The target is thioredoxin from Paenibacillus: MAIQHATDSTFQGLLQIEGVAVVNFWAAWCGPCKMFAPVLEEFEREANDSIRVIKVNVDENPITSDKFQIMSIPTTIIFKDGKLIYKEPGILPKSVLAQLTASEWNGKWWVSL

The starting binder is a nanobody (VHH), numbered sequentially along its chain: EVQLVESGGGLVQPGGSLRLSCTTSTSLFRFTENGWYRQAPGKQRELVASISRGGSTTYADSMKGRFTISRDNARNTVFLEMNNLTTEDTAVYYCNAEDLSPRGDYVLYWGQGTQVTVSS

A model of the two together, with the target as the first chain:
């Protein structure tokens, strides 16, 4: 499944899946976002069909970015069955993305690691 | 458990009108936003209209002037009035409800959908 680029009008529709939505908030001027992009692409290539990877450009999508109070980028938000279960700024290793999206993960960040 | 139930879909001729209803199992004041989305075969689910808790409305550009979102808080119901329908409006229509807390907890609820078919 290819990485989906959300807009303010498509974002909620993209969260409708049976499984996990991984949302990356980014901008073209963001150096750390450029470092995270290939990690996210590799994660998506290895992900099964129950995982959707979504990117939200914060410059183009202020309604969505303001809604989730995105204060720094990159920020990763993970939804499971439409429910927010994870929100943290920063770059994540592929192995952490795999952990956070595993069906057995319970949504407790520091307990899981 | 929040549940949303859509009704009012059906078969209609081009130029016709329908009113969709979405009844929620809880007070509409709980939600920060209620919306109507549609999904045609082979397409992504797209916004039709939304209404915030404060009453502000948003419409997709192609729906403006033909569709109206409204709500009845006493009956926990959100409506979509659809006028001047064309075959391009054929889709399953879904209502949703967003619960975003001040702490940042987020849950998005969806109904099961109601079919709208515009055909001569």
């Amino acid at each position: 499944m290819a990485i989906q680029h959300a807009t303010d009008s498509t974002f909620q529709g993209l969260l409708q899946i049976e499984g996990v939505a991984v949302v990356n908030f980014w901008a073209a001027w963001c150096g750390p976002c450029k470092m995270f992009a290939p990690v996210l692409e590799e994660f998506e290539r290895e992900a099964n069909d129950s995982i959707r990877v979504i990117k939200v450009n914060v410059d183009e999508n202020p309604i969505t970015s303001d809604k989730f109070q995105i204060m720094s980028i990159p920020t990763t938000i993970i939804f499971k069955d439409g429910k927010l279960i994870y929100k943290e700024p920063g770059i994540l290793p592929k192995s952490v993305l795999a952990q956070l999206t595993a069906s057995e993960w319970n949504g407790k960040w520091w307990v899981s690691l | 458990e929040v549940q949303l139930v859509e009704s009012g879909g059906g078969l209609v001729q081009p130029g016709g009108s329908l009113r969709l209803s979405c009844t929620t199992s809880t007070s509409l004041f709980r939600f920060t936003e209620n919306g109507w989305y549609r999904q045609a075969p082979g397409k992504q689910r797209e916004l039709v209209a939304s209404i915030s808790r404060g009453g502000s409305t948003t419409y997709a550009d192609s729906m403006k002037g033909r569709f109206t979102i409204s709500r009845d808080n006493a009956r926990n119901t959100v409506f979509l009035e659809m006028n001047n329908l064309t075959t391009e409006d054929t889709a399953v229509y879904y209502c949703n409800a967003e619960d975003l807390s001040p702490r940042g907890d987020y849950v998005l609820y969806w109904g099961q959908g109601t079919q709208v078919t515009v055909s001569s």

All structures and outcomes here are a model's predictions, and none comes from an experiment.

## Design 1: p.Leu108Phe

The substitution p.Leu108Phe, in CDR3, is expected to give a much weaker binder than the starting design. Binder Leu108 rests against target Gln12 and Leu15, and its backbone hydrogen-bonds to that of target Gly82. With phenylalanine there is no reliable model of the complex, so the contacts cannot explain the loss. The starting design remains the current lead.

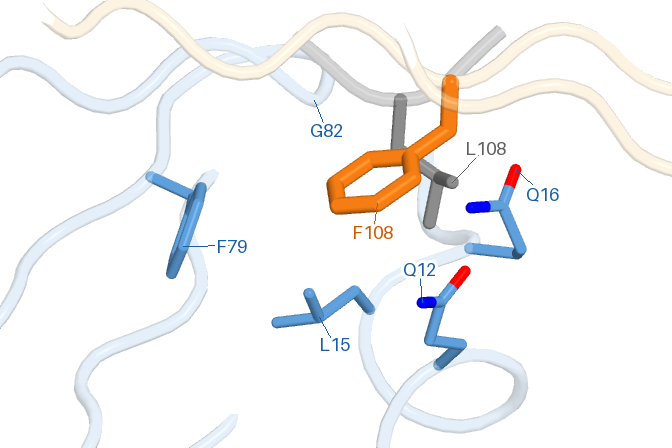
Binder p.Leu108Phe near target Gln12, Leu15 and Gly82, with the old side chain gray, the new one orange and target residues blue. Here and below, any dashes link polar atoms that lie close in one sampled model; some don't hold up in repeat predictions, and the text doesn't count them.

## Design 2: p.Tyr106Trp

In CDR3, p.Tyr106Trp is expected to hurt greatly. Binder Tyr106 lies against target Leu15, Phe68, Phe79 and Leu84, and shares a backbone hydrogen bond with Leu84. The variant cannot be placed with confidence. This hydrophobic patch may suit tyrosine's shape better than the larger indole.

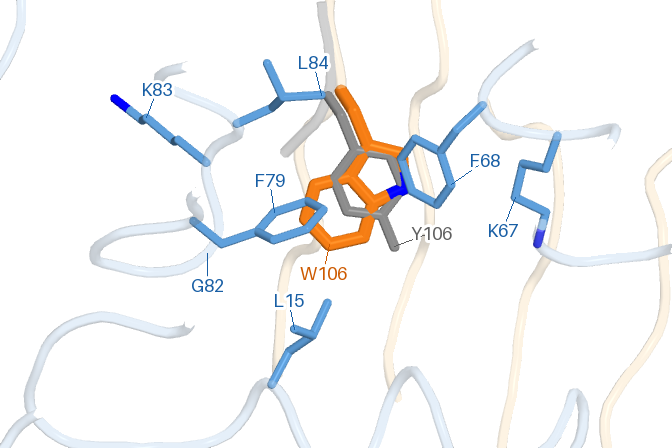
Binder p.Tyr106Trp near target Leu15, Phe68, Phe79 and Leu84.

## Design 3: p.Glu98Ala

A much weaker binder is expected from p.Glu98Ala, also in CDR3. Binder Glu98 hydrogen-bonds to target Gln12 and lies along target Lys67, forming a salt bridge with it. Alanine's methyl group can supply neither polar interaction, which may be why no dependable binding mode emerges.

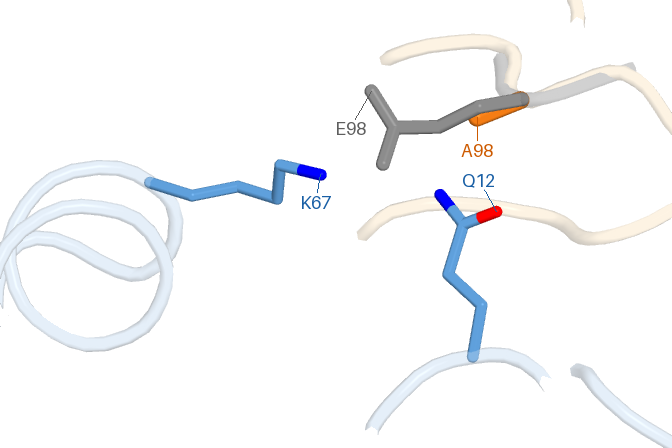
Binder p.Glu98Ala, overlaid on the earlier design's pose, near target Gln12 and Lys67.

## Design 4: p.Leu108Tyr

The substitution p.Leu108Tyr is expected to hurt severely. It puts a rigid ring and a hydroxyl where leucine meets target Gln12 and Leu15. The starting interface may accommodate that group poorly, but the variant's position is too uncertain to tell.

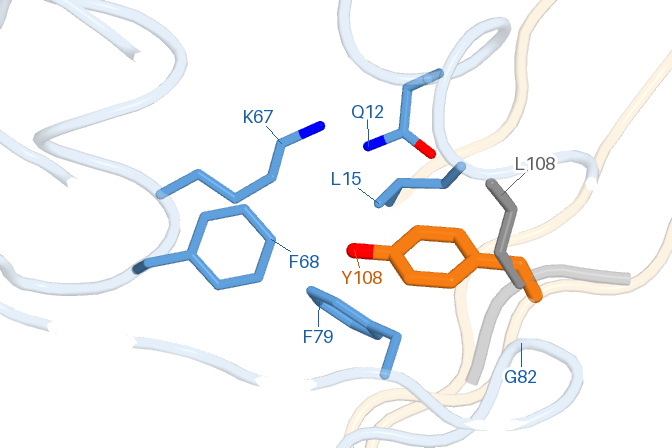
Binder p.Leu108Tyr near target Gln12, Leu15, Phe79 and Gly82.

## Design 5: p.Glu98Met

With p.Glu98Met, the nanobody is expected to be a far weaker binder. Methionine has roughly glutamate's reach but no carboxylate for target Lys67 and Gln12, and it yields no trustworthy complex. Alongside the alanine result, this suggests that length alone is not enough here.

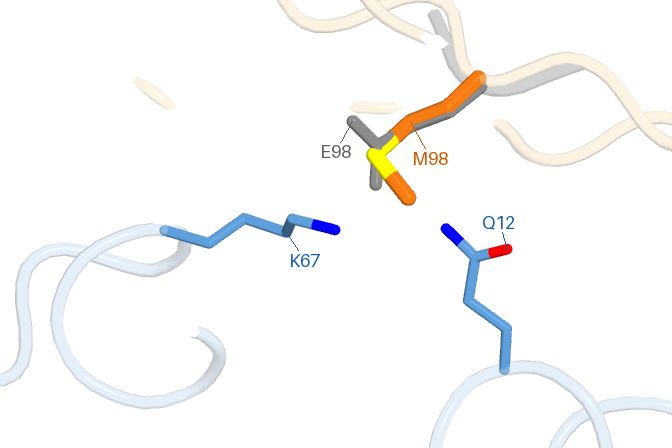
Binder p.Glu98Met, overlaid on the earlier design's pose, near target Gln12 and Lys67.

## Design 6: p.Thr32Ser

In CDR1, p.Thr32Ser is expected to help. The substitution removes a methyl group and keeps the hydroxyl, and neither residue makes lasting contact with the target. Elsewhere, binder framework residue Leu47 gains a backbone hydrogen bond with target Ser9. The benefit is probably indirect, perhaps through how the loops or the whole domain settle. This design becomes the current lead.

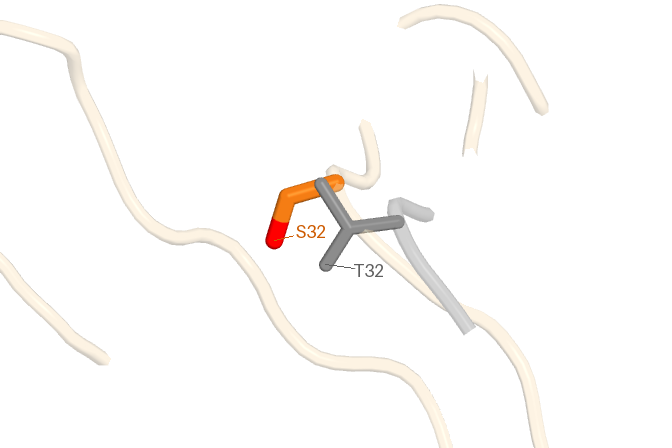
Binder p.Thr32Ser, with no target residue close enough to be drawn.

## Design 7: p.Asp105Met

Adding p.Asp105Met to the current lead is expected to give a weaker binder. Neither side chain at this CDR3 position engages the target consistently. Binder Arg45 gains a hydrogen bond to target Gln16, while binder Leu100 loses its contact with target Lys67. Exchanging a charge for a hydrophobic chain may shift the loop, and Asp105 stays.

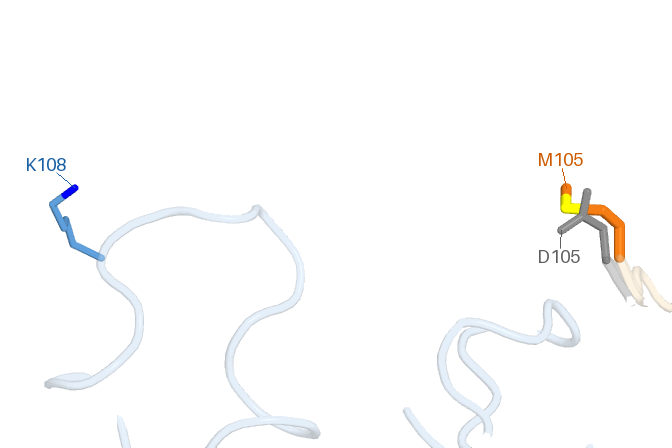
Binder p.Asp105Met near target Lys108.

## Design 8: p.Glu98Gln

The substitution p.Glu98Gln is expected to hurt badly. Glutamine keeps glutamate's shape and could in principle still hydrogen-bond to target Gln12, but it cannot form the salt bridge with target Lys67. Like alanine and methionine, it leaves the complex unresolved, which points to the negative charge as the important feature.

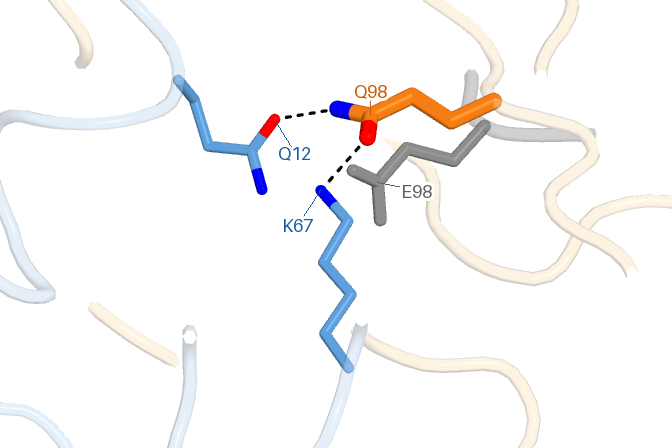
Binder p.Glu98Gln near target Gln12 and Lys67.

## Design 9: p.Leu108Thr

The design carrying p.Leu108Thr is expected to be a much weaker binder. Threonine keeps the backbone hydrogen bond with target Gly82 but loses leucine's packing against target Gln12 and Leu15. Binder Tyr106 gains a hydrogen bond to target Gln12, while binder Tyr37 and Glu98 lose theirs, and binder Glu33 loses its salt bridge with target Lys67. A short, polar side chain probably covers Leu15 poorly.

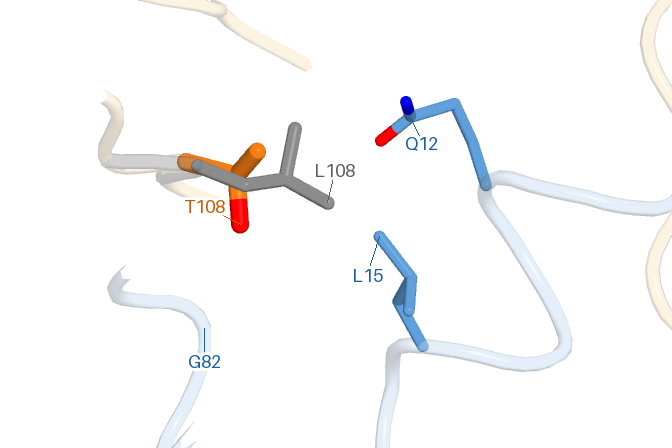
Binder p.Leu108Thr near target Gln12, Leu15 and Gly82.

## Design 10: p.Tyr106Asn

A far weaker binder is expected with p.Tyr106Asn. A small amide replaces the ring that meets target Leu15, Phe68, Phe79 and Leu84, and no convincing arrangement is found. Asparagine is probably too short and too polar for this patch.

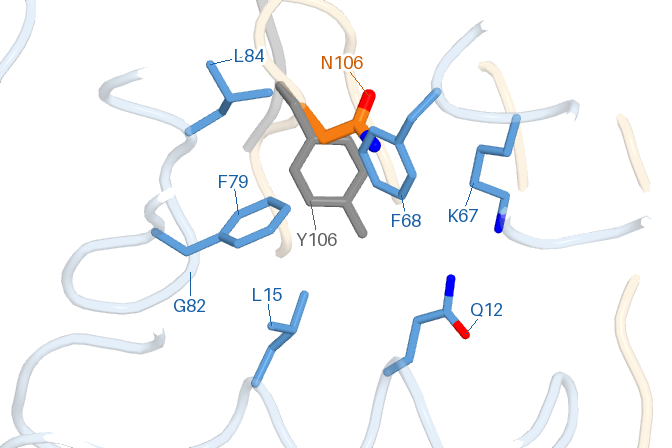
Binder p.Tyr106Asn, overlaid on the earlier design's pose, near target Leu15, Phe68, Phe79 and Leu84.

## Design 11: p.Glu33Leu

In CDR1, p.Glu33Leu is expected to hurt greatly. Binder Glu33 forms a salt bridge with target Lys67 in the current lead. Leucine removes the charge and brings a hydrophobic group into polar surroundings. Either change could matter, since the variant has no dependable contacts to inspect.

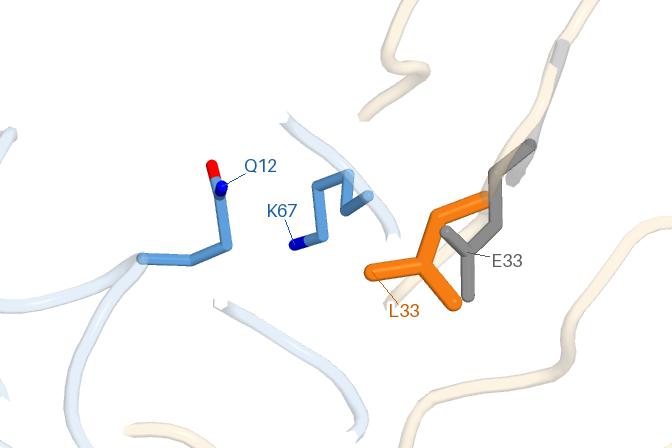
Binder p.Glu33Leu near target Gln12 and Lys67.

## Design 12: p.Asn96Gln

The CDR3 substitution p.Asn96Gln is expected to make a much weaker binder. In the current lead, binder Asn96 only grazes target Gln12, yet an added methylene leaves the binding mode uncertain. Space may be tight here, but so light a contact does not explain so large an effect.

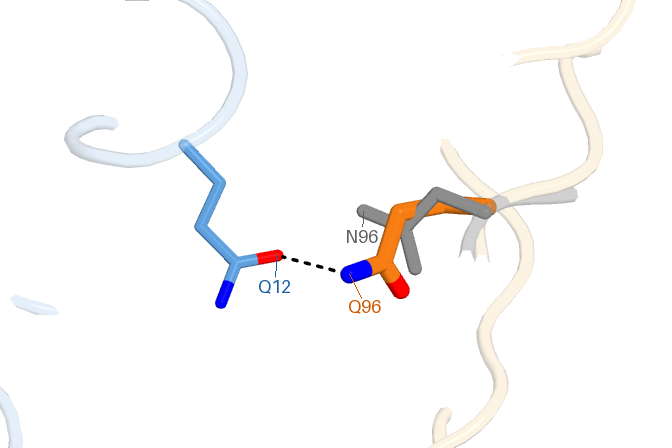
Binder p.Asn96Gln near target Gln12.

## Design 13: p.Leu108Phe

Made on the current lead, p.Leu108Phe is expected to give a stronger binder. Phenylalanine keeps the contact with target Leu15 and the backbone hydrogen bond with target Gly82, and it leans on Gly82 in place of target Gln12. Glycine, having no side chain, may offer the ring a flat surface.

Binder Tyr106 and Trp110 gain hydrogen bonds to target Gln12 and Gln16, respectively. Binder Glu33 loses its salt bridge with target Lys67, and binder Tyr37 and Gln44 lose their respective hydrogen bonds to target Gln12 and Gln4.

Design 1 has the same substitution and the opposite outcome, and differs only in having Thr32. The predicted value of Phe108 therefore appears to depend on Ser32, although the contacts do not show why. The design with both becomes the current lead.

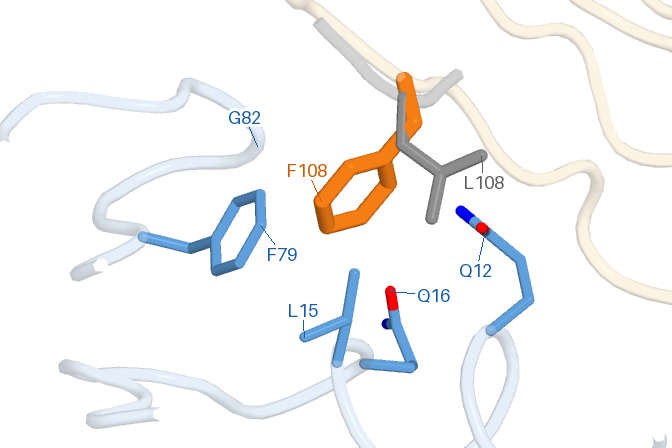
Binder p.Leu108Phe near target Gln12, Leu15, Gln16 and Gly82.

## Design 14: p.Gly104Trp

In CDR3, p.Gly104Trp is expected to hurt severely. Binder Gly104 just brushes target Leu84, and the tryptophan variant has no well-defined placement. The loop may need glycine's backbone freedom, or it may lack room for an indole.

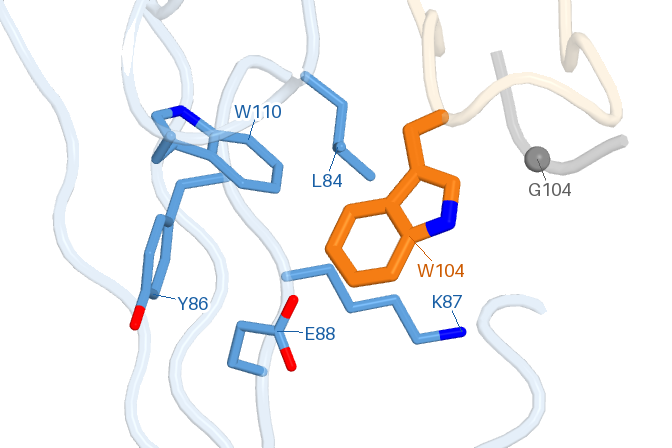
Binder p.Gly104Trp, overlaid on the earlier design's pose, near target Leu84, Tyr86, Lys87 and Glu88.

## Design 15: p.Leu100Val

With p.Leu100Val in CDR3, a much weaker binder is expected. Binder Leu100 sits against target Lys67, whose side chain is hydrocarbon up to its charged tip. The shorter, beta-branched valine may fail to reach it or may alter the loop, but the modelled complex is too doubtful to distinguish these possibilities.

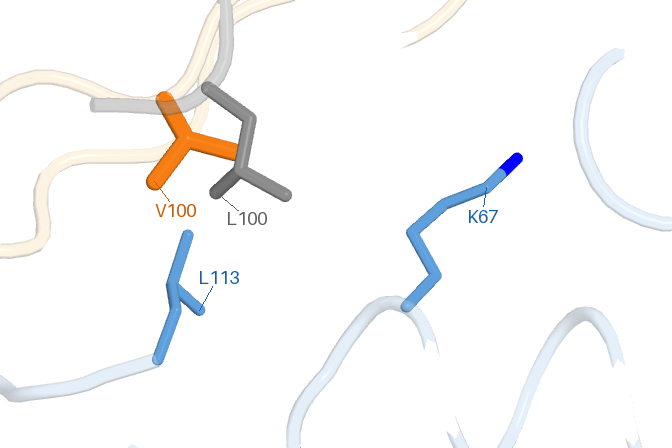
Binder p.Leu100Val near target Lys67 and Leu113.

## Design 16: p.Val107Glu

The CDR3 substitution p.Val107Glu is expected to help. Binder Val107 lies against target Lys83, and glutamate preserves that contact while adding a salt bridge to the same lysine. With no contact changes seen elsewhere, the new charge pair is the likely source of the gain. This design becomes the current lead.

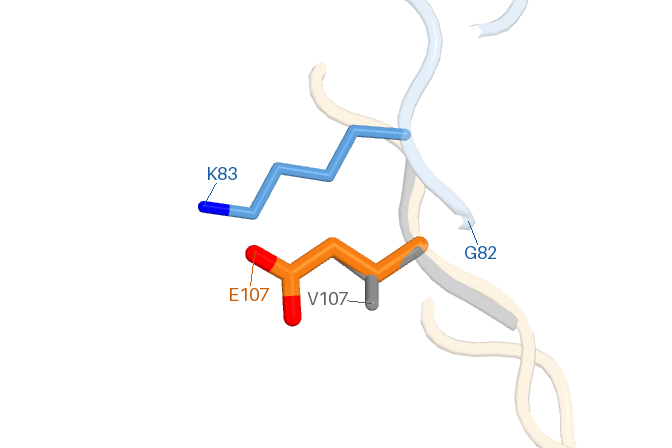
Binder p.Val107Glu near target Gly82 and Lys83.

## Design 17: p.Tyr106Ile

Introducing p.Tyr106Ile is expected to produce a far weaker binder. In the current lead, binder Tyr106 contacts target Phe68, Phe79 and Leu84 and hydrogen-bonds to target Gln12 and the Leu84 backbone. Isoleucine lacks both ring and hydroxyl, and gives no reliable complex. Hydrophobicity alone seems insufficient, and Tyr106 stays.

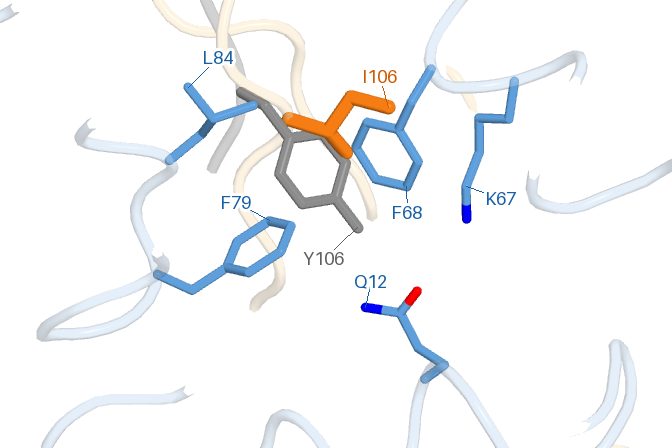
Binder p.Tyr106Ile, overlaid on the earlier design's pose, near target Gln12, Phe68, Phe79 and Leu84.

## What the predictions favor

The best design overall is Design 16, which carries p.Thr32Ser/p.Val107Glu/p.Leu108Phe. Its interface is modelled with confidence, and it is expected to be a much stronger binder than the starting nanobody.

Its sequence is: EVQLVESGGGLVQPGGSLRLSCTTSTSLFRFSENGWYRQAPGKQRELVASISRGGSTTYADSMKGRFTISRDNARNTVFLEMNNLTTEDTAVYYCNAEDLSPRGDYEFYWGQGTQVTVSS

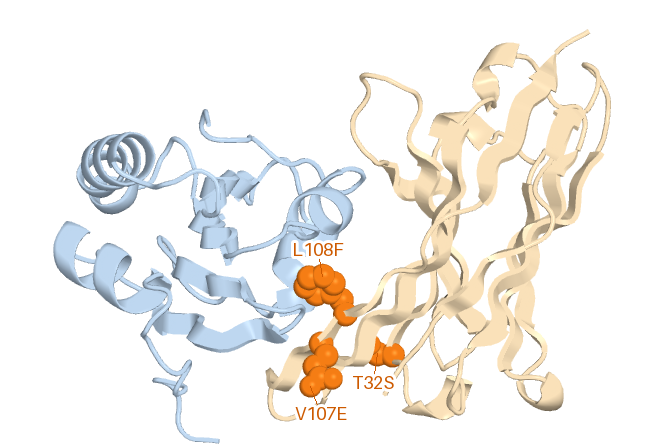
The whole final complex, with the target pale blue, the binder pale orange and the side chains that differ from the start as orange spheres.

CDR3 carries the core of the predicted interface. The predictions favor tyrosine at binder position 106, over target Phe68, Phe79 and Leu84, and a sizeable hydrophobic residue at 108, against target Leu15. Phenylalanine is preferred at 108 alongside Ser32, and leucine alongside Thr32. Backbone hydrogen bonds tie this stretch to target Gly82 and Leu84.

Beside this patch, the target's lysines favor acidic partners: binder Glu98 for Lys67, with binder Leu100 packed alongside, and binder Glu107 for Lys83. Binder framework residues Tyr37, Gln44, Arg45, Leu47 and Trp110 extend the interface along the target from Ser9 to Gln16, although their alternatives are untested.

The predictions disfavor neutralizing binder Glu98, exchanging Tyr106 for a larger ring or a nonaromatic side chain, and shortening position 100 or 108. They also disfavor leucine at 33, glutamine at 96, tryptophan at 104, methionine at 105 and, at least alongside Thr32, tyrosine at 108.